# Designing a minibinder against ribonuclease P protein

The target is the protein component of ribonuclease P from Prosthecochloris, part of the enzyme that trims precursor tRNAs.

Target sequence: MNQVIRNTLGKNEILRGRKQIAGLFASGKSFRRGILRILYTSVNRRDDDTLQDAAQVLFVVSKRAVPRATRRNRIRRLMREAYRHEKSSAVACARSLARKSGKSLCMALIYTGRTGSALSVDMLRKEINGLLEDVIRNLDAENDQDCRNAESP

Starting binder, a helical chain of 94 residues: SEEEEAKLAEEKREKVESEIAKLLKQGKPKEAFEKGEKYVKTLNLNENEREMLKEFRSRIENLIEKYEKSKDKKEKKEILKFMIEVYMTMIDIL

Modelled complex:
Amino acid sequence: MNQVIRNTLGKNEILRGRKQIAGLFASGKSFRRGILRILYTSVNRRDDDTLQDAAQVLFVVSKRAVPRATRRNRIRRLMREAYRHEKSSAVACARSLARKSGKSLCMALIYTGRTGSALSVDMLRKEINGLLEDVIRNLDAENDQDCRNAESP
Amino acid sequence: SEEEEAKLAEEKREKVESEIAKLLKQGKPKEAFEKGEKYVKTLNLNENEREMLKEFRSRIENLIEKYEKSKDKKEKKEILKFMIEVYMTMIDIL
């Protein structure tokens, strides 16, 4: 029924596993653009949890960068909104990887800007789009495959 | 009470996070590493957490090396920012 990638962001798309998060920050690969950094890794899928999407993402805004909690929450919401709109190619790549290799894509989007930076969803969308393209390109090279949805029937 | 113990533990984490971030902002990543090592020694880590710690240490040591080798002021600043995120995650997870 729902074979297309939706602009929504469900609970099973949010990365929450402590072990996966630790591995991501300890050894995940990294790209930086503007005021954002992405970390990513591919891990073997496990069935020790409820259903997990092939692509899982965490949004990080540190207390050090943005001391006020209300401001941090606002920045996370803007990042989440931007990701929702740009995620489709990365999710398609992750689903192809899951089908072919049994691996999931884990990501963290990290805000590296200042507390006073002017932000818009459109600005963040452009940076997130570039970061996700970097991830897709690197995943294709690492797995010797084309993970993009462009070859889908 | 359990609530007071959790609040004190959170305050301790926030203090060590602040000290590490301050040292990193001052361009003192080796001193930050020493501070982090002292903190983790106070923790009761299980086998899985000790393995995670090894991975974090390896990344931090690699970032320190990259910081010291870099001649680009902007790159050095970005390395320090990333080290902060790695430390904050490690301390939160462990």

The site on the target spans a helix (Arg18 to Ala26), neighbouring strands (Arg32, Arg37, Leu39, Val60, Ile110) and loops (Ser62, Arg64, Thr112, Arg114). It mixes hydrophobic side chains with many arginines. All structures and outcomes here are model predictions, and none has been measured experimentally. Changes are always in the binder.

Trial 1. Glu55Lys + Lys77Tyr + Glu78Asp. Glu55 grazes the target helix, Lys77 has no stable contact, and Glu78 forms a salt bridge with target Arg32. The set appears to boost predicted binding and becomes the best design so far. Asp78 keeps the bridge, Lys55 remains marginal and Tyr77 finds no partner, while binder Glu85 and Ile93 lose packing against target Ile110 and Ile21. These contacts do not explain the gain.

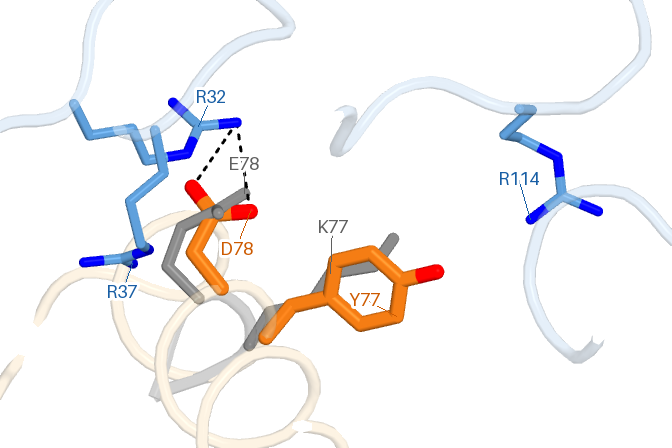
Glu78Asp and Lys77Tyr near target Arg32, Arg37 and Arg114, with old side chains gray, new ones orange and target residues blue. Each close-up shows one of several predicted models, with close polar atoms joined by dashes; the discussion ignores those that don't recur across predictions.

Trial 2. Phe56Tyr + Arg59Tyr + Thr89Val. Phe56 rests on target Ala22, Phe25 and Ala26, Arg59 hydrogen-bonds to the backbone of target Leu24, Phe25 and Gly28, and Thr89 touches Phe25. Compared with the best design so far, the variant is predicted to bind far more loosely. It has no reliable placement. Tyrosine probably cannot reproduce arginine's several hydrogen bonds, though any of the three changes could contribute.

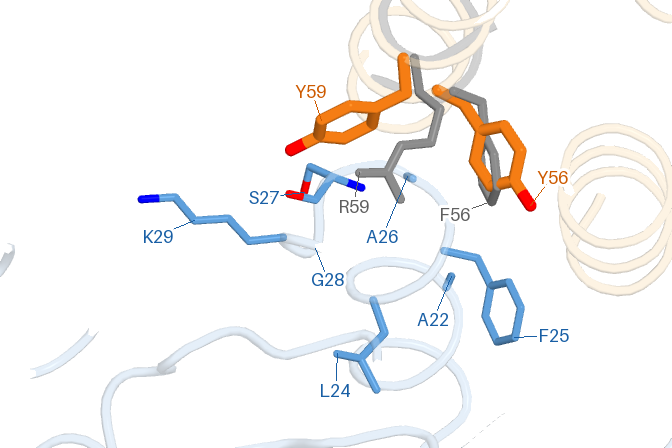
Arg59Tyr and Phe56Tyr overlaid on the earlier pose, beside target Ala22 and Leu24 to Lys29.

Trial 3. Glu11Lys + Met83Leu. Neither original residue holds a contact with the target. The predicted outcome is a binder on par with the best design so far, which stays. Neither replacement reaches the target, which likely explains the indifference.

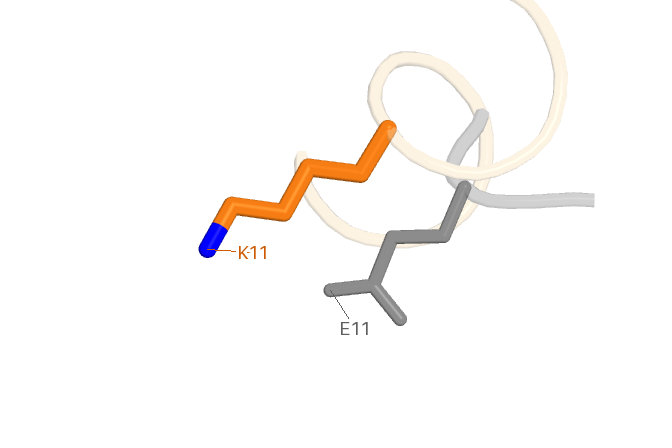
Glu11Lys, with no target residue near enough to draw.

Trial 4. Tyr77Asn + Asp92Asn. Tyr77 has no lasting partner, and Asp92 brushes target Arg18. The prediction is a better binder, and both changes are kept. Asn92 hydrogen-bonds to Arg18 through its own backbone, while Asn77 makes no stable contact. The new bond may help, but neither change is tested alone.

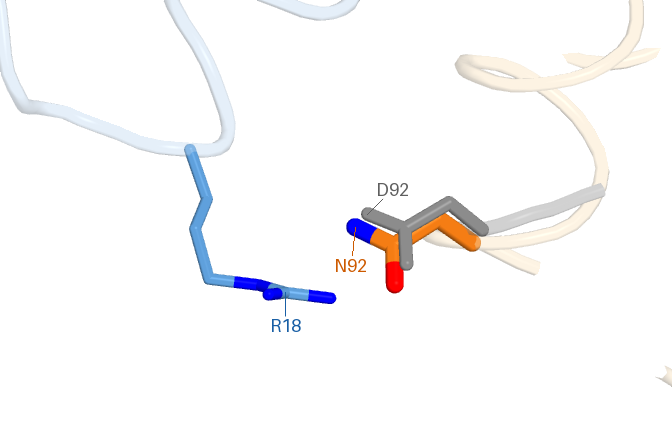
Asp92Asn beside target Arg18.

Trial 5. Arg59Glu + Ile84Val. Arg59 bonds to the backbone of target Phe25 and Gly28, and Ile84 skims target Arg64. The pair appears to compromise predicted binding severely. No dependable complex emerges. Backbone carbonyls at the end of a helix favor a positive hydrogen-bond donor, so glutamate is a plausible cause.

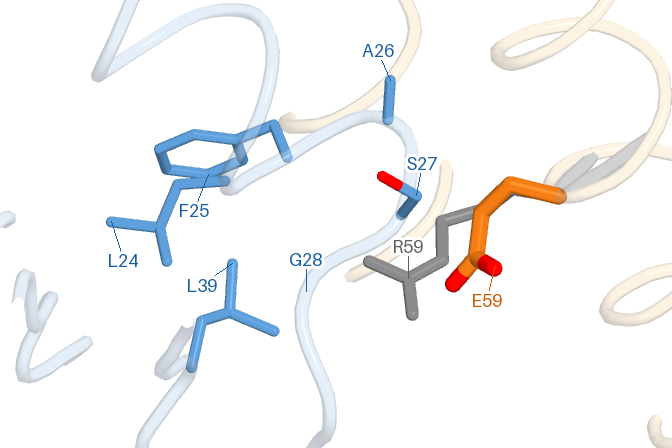
Arg59Glu overlaid on the earlier pose, near target Leu24 to Gly28 and Leu39.

Trial 6. Lys81Glu + Phe82Thr. Lys81 hydrogen-bonds to the backbone of target Thr112, and Phe82 lies against target Arg37 and Leu39. Relative to the best design so far, these changes produce much looser modelled binding. The binder's position becomes uncertain. Removing a donor and a large hydrophobic ring together may leave the fourth helix poorly anchored.

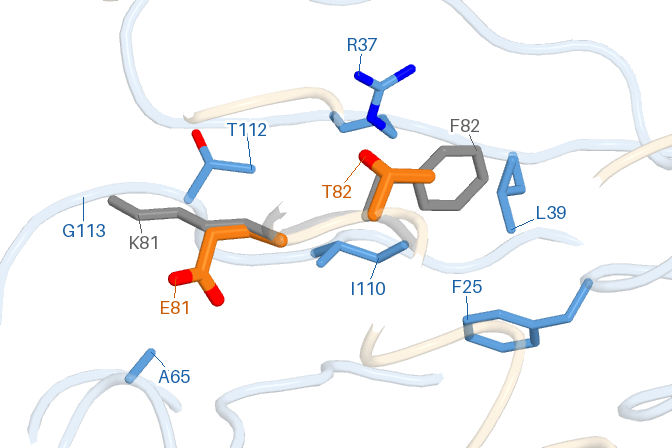
Phe82Thr and Lys81Glu overlaid on the earlier pose, near target Arg37, Leu39, Ile110 and Thr112.

Trial 7. Lys55Tyr + Glu85Gln. Lys55 lightly touches target Ala26 and Ser27, and Glu85 hydrogen-bonds to target Ser62. The computed result is a binder likely far looser than the best design so far. It does not dock convincingly. Glutamine can still hydrogen-bond, so the cause is unclear and could lie with the bulky tyrosine.

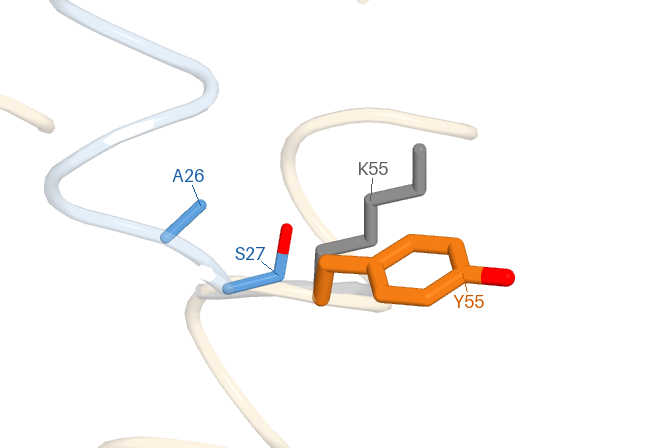
Lys55Tyr overlaid on the earlier pose, beside target Ala26 and Ser27.

Trial 8. Ala21Val + Ile84Val. Ala21 packs against target Arg64, which Ile84 only grazes. This is predicted to be a poorer binder than the best design so far. Both contacts persist, offering no clear reason. Because the complex survives Ile84Val here, Arg59Glu probably drove the larger loss in trial 5.

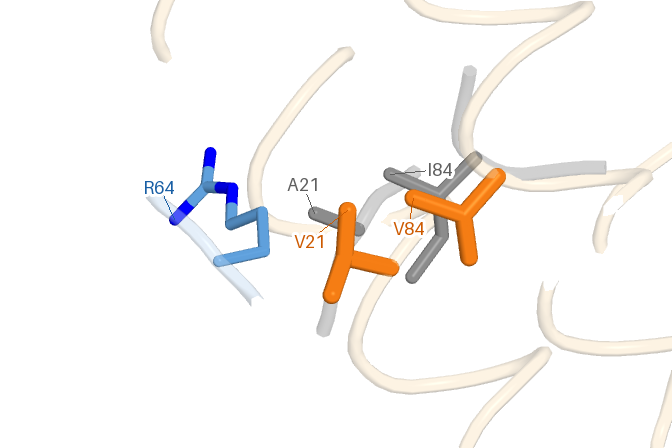
Ala21Val and Ile84Val around target Arg64.

Trial 9. Asp78Gly + Phe82Leu + Glu85Arg. The original residues hold target Arg32, Arg37 with Leu39, and Ser62, respectively. In the model, the trio appears to weaken binding greatly. No trustworthy arrangement is found. Losing a salt bridge, shrinking a hydrophobic side chain and adding positive charge near arginines could each be responsible.

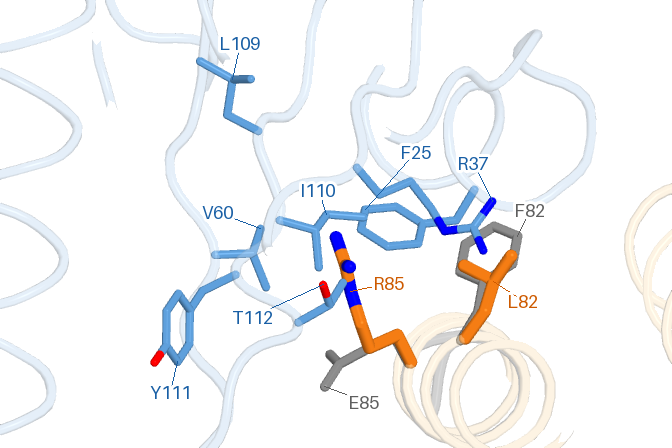
Glu85Arg and Phe82Leu overlaid on the earlier pose, near target Phe25, Arg37, Val60 and Ile110.

Trial 10. Phe56Gln + Asn92Phe. Phe56 covers target Ala22, Phe25 and Ala26, and the backbone of Asn92 bonds to target Arg18. Against the best design so far, the pair gives much looser predicted binding. The binder lacks a settled position. Polar glutamine probably suits that nonpolar patch poorly, although the added ring at 92 may also interfere.

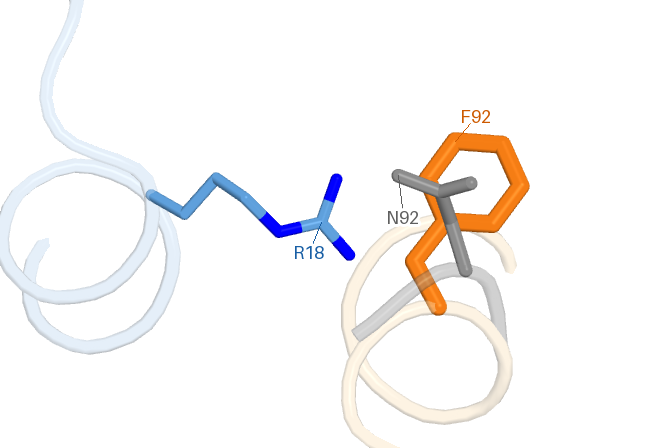
Asn92Phe overlaid on the earlier pose, beside target Arg18.

Trial 11. Ser18Leu + Glu85Ile. Ser18 just reaches target Arg64, and Glu85 bonds to target Ser62. The expected outcome is binding on par with the best design so far, so neither is kept. Leu18 packs against Arg64, Ile85 meets target Phe25, Val60 and Ser62, and binder Lys25 gains a bond to the Arg64 backbone. These additions may offset the lost hydrogen bond.

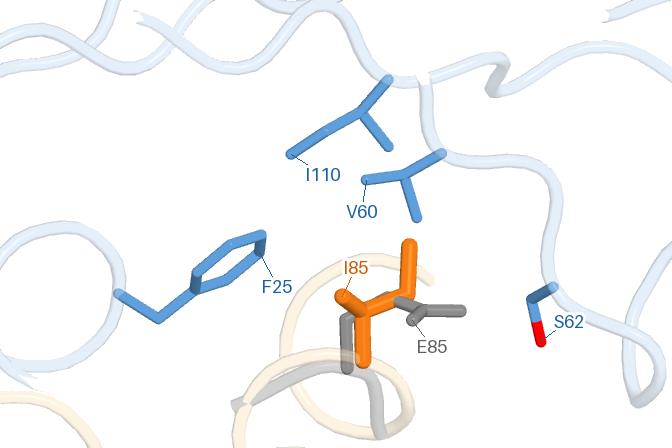
Glu85Ile among target Phe25, Val60, Ser62 and Ile110.

Trial 12. Phe82Val + Val86Ile. Phe82 sits on target Arg37 and Leu39, and Val86 brushes target Phe25. The prediction is a much poorer binder. It shifts to another pose, where neither new residue keeps a contact. Threonine, leucine and valine at 82 all accompany large losses, suggesting that the ring matters, though none is tried alone.

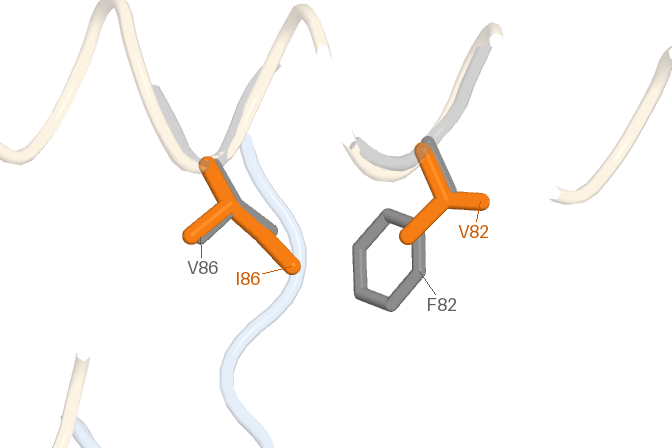
Phe82Val and Val86Ile with the binders superimposed, and no target residue near enough to draw.

Trial 13. Glu17Val + Glu85Ser. Glu17 grazes target Arg64, and Glu85 bonds to target Ser62. The pair appears to compromise modelled binding heavily. The binder moves, leaving both positions without stable partners. Serine may be too short to supply either glutamate's bond or isoleucine's packing, and an acid near Arg64 is also gone.

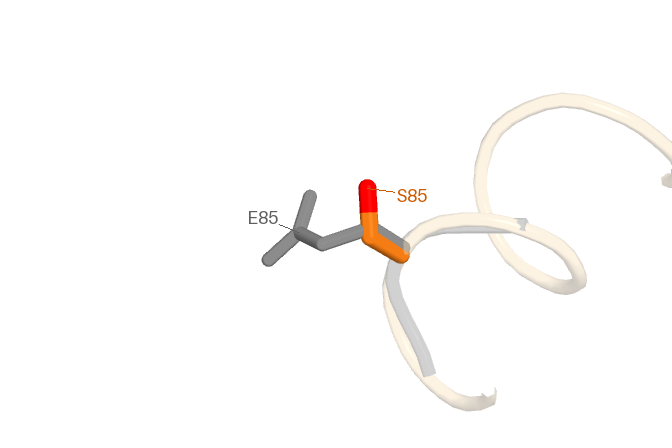
Glu85Ser with the binders superimposed, and no target residue near enough to draw.

Trial 14. Arg59Lys + Ile84Lys + Thr89Ala. Arg59 bonds to the target backbone at Phe25 and Gly28, Ile84 skims target Arg64, and Thr89 touches Phe25. Compared with the best design so far, the variant is expected to bind far more loosely. Its placement is unreliable. Lysine keeps the charge at 59 but lacks arginine's broad array of donors, and Lys84 may repel Arg64.

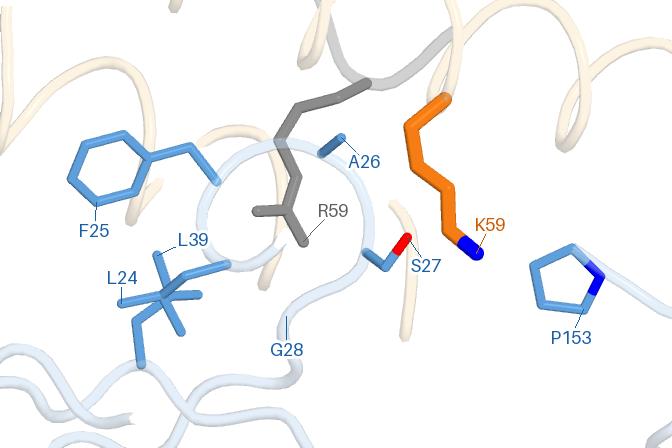
Arg59Lys near target Leu24 to Gly28, Leu39 and Pro153.

Trial 15. Arg59Ala + Thr89Asp. Both original residues contact target Phe25, with Arg59 also reaching Ala26 to Gly28. The predicted outcome is a binder far looser than the best design so far. No clear binding mode remains. Alanine's side chain cannot hydrogen-bond, and aspartate brings charge to an aromatic surface, so both are plausible causes.

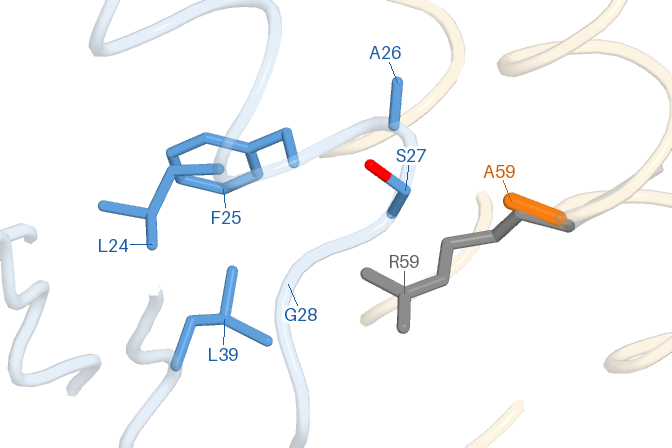
Arg59Ala overlaid on the earlier pose, near target Leu24 to Gly28 and Leu39.

Trial 16. Lys74Glu + Lys81Ile. Lys74 has no stable partner, and Lys81 bonds to the backbone of target Thr112. This is predicted to be a much better binder, and it becomes the best design so far. Glu74 forms a salt bridge with target Arg114 and bonds through its backbone to Arg32, while Ile81 packs against target Ala65 and Thr112. Elsewhere, binder Glu17 and Lys25 gain bonds to Arg64 and Arg59 regains Leu24, though binder Met52 loses target Gly23. Removing two positive charges facing an arginine-rich surface probably helps, alongside the new packing.

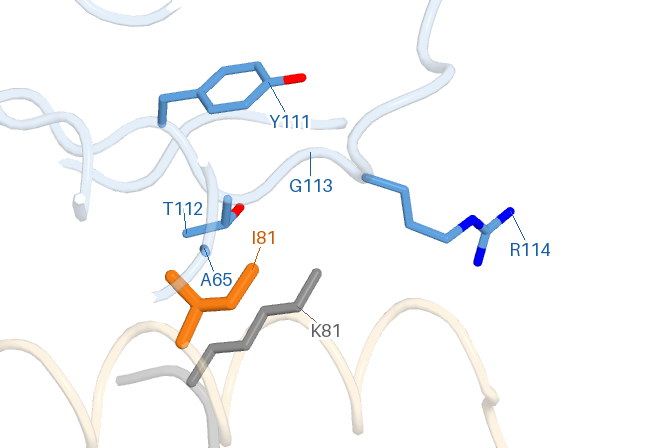
Lys81Ile near target Ala65 and Tyr111 to Arg114.

Trial 17. Lys55Arg + Ile79Val. Lys55 lightly touches target Ala26 and Ser27, and Ile79 grazes target Arg37. In the model, the pair appears neutral, and it is not kept. Arg55 stays marginal, Val79 loses contact, and the salt bridge from binder Glu17 to target Arg64 disappears. Conservative changes at the rim seem to be tolerated here.

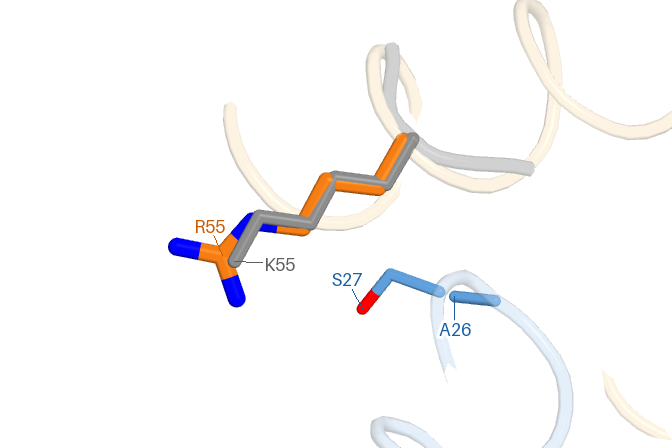
Lys55Arg beside target Ala26 and Ser27.

The best design overall comes from trial 16. It carries Glu55Lys + Lys74Glu + Lys77Asn + Glu78Asp + Lys81Ile + Asp92Asn and is predicted to bind far better than the start, with a confidently modelled interface.

Final sequence: SEEEEAKLAEEKREKVESEIAKLLKQGKPKEAFEKGEKYVKTLNLNENEREMLKKFRSRIENLIEKYEKSKDKEEKNDILIFMIEVYMTMINIL

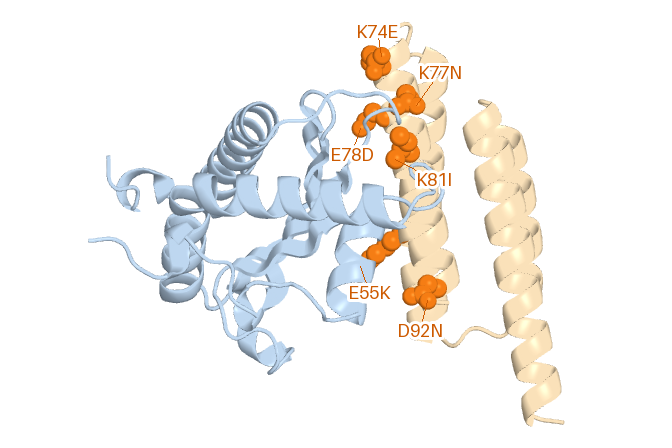
The final complex, with the target pale blue, the binder pale orange and side chains that differ from the start as orange spheres.

What does this target want? Since changes came in groups, the roles of single positions are inferences. At the target helix, the predictions favor binder Phe56 on Ala22, Phe25 and Ala26, Arg59 donating hydrogen bonds to the backbone, and Thr89 against Phe25. Over the strands, they favor an aromatic ring at binder position 82, covering target Arg37, Leu39 and Ile110. Position 85 suits glutamate bonding to target Ser62, with isoleucine a possible alternative.

Around this core, the predictions favor acids facing the target's arginines: Glu17 at Arg64, Glu74 at Arg114, and Asp78 at Arg32 and Arg37. They also favor hydrophobic Ile81 against target Ala65 and Thr112, and keeping Ala21 and Ile84 beside Arg64. They argue against replacing Arg59, shrinking Phe82, making Phe56 more polar, or placing positive side chains opposite the target's arginines.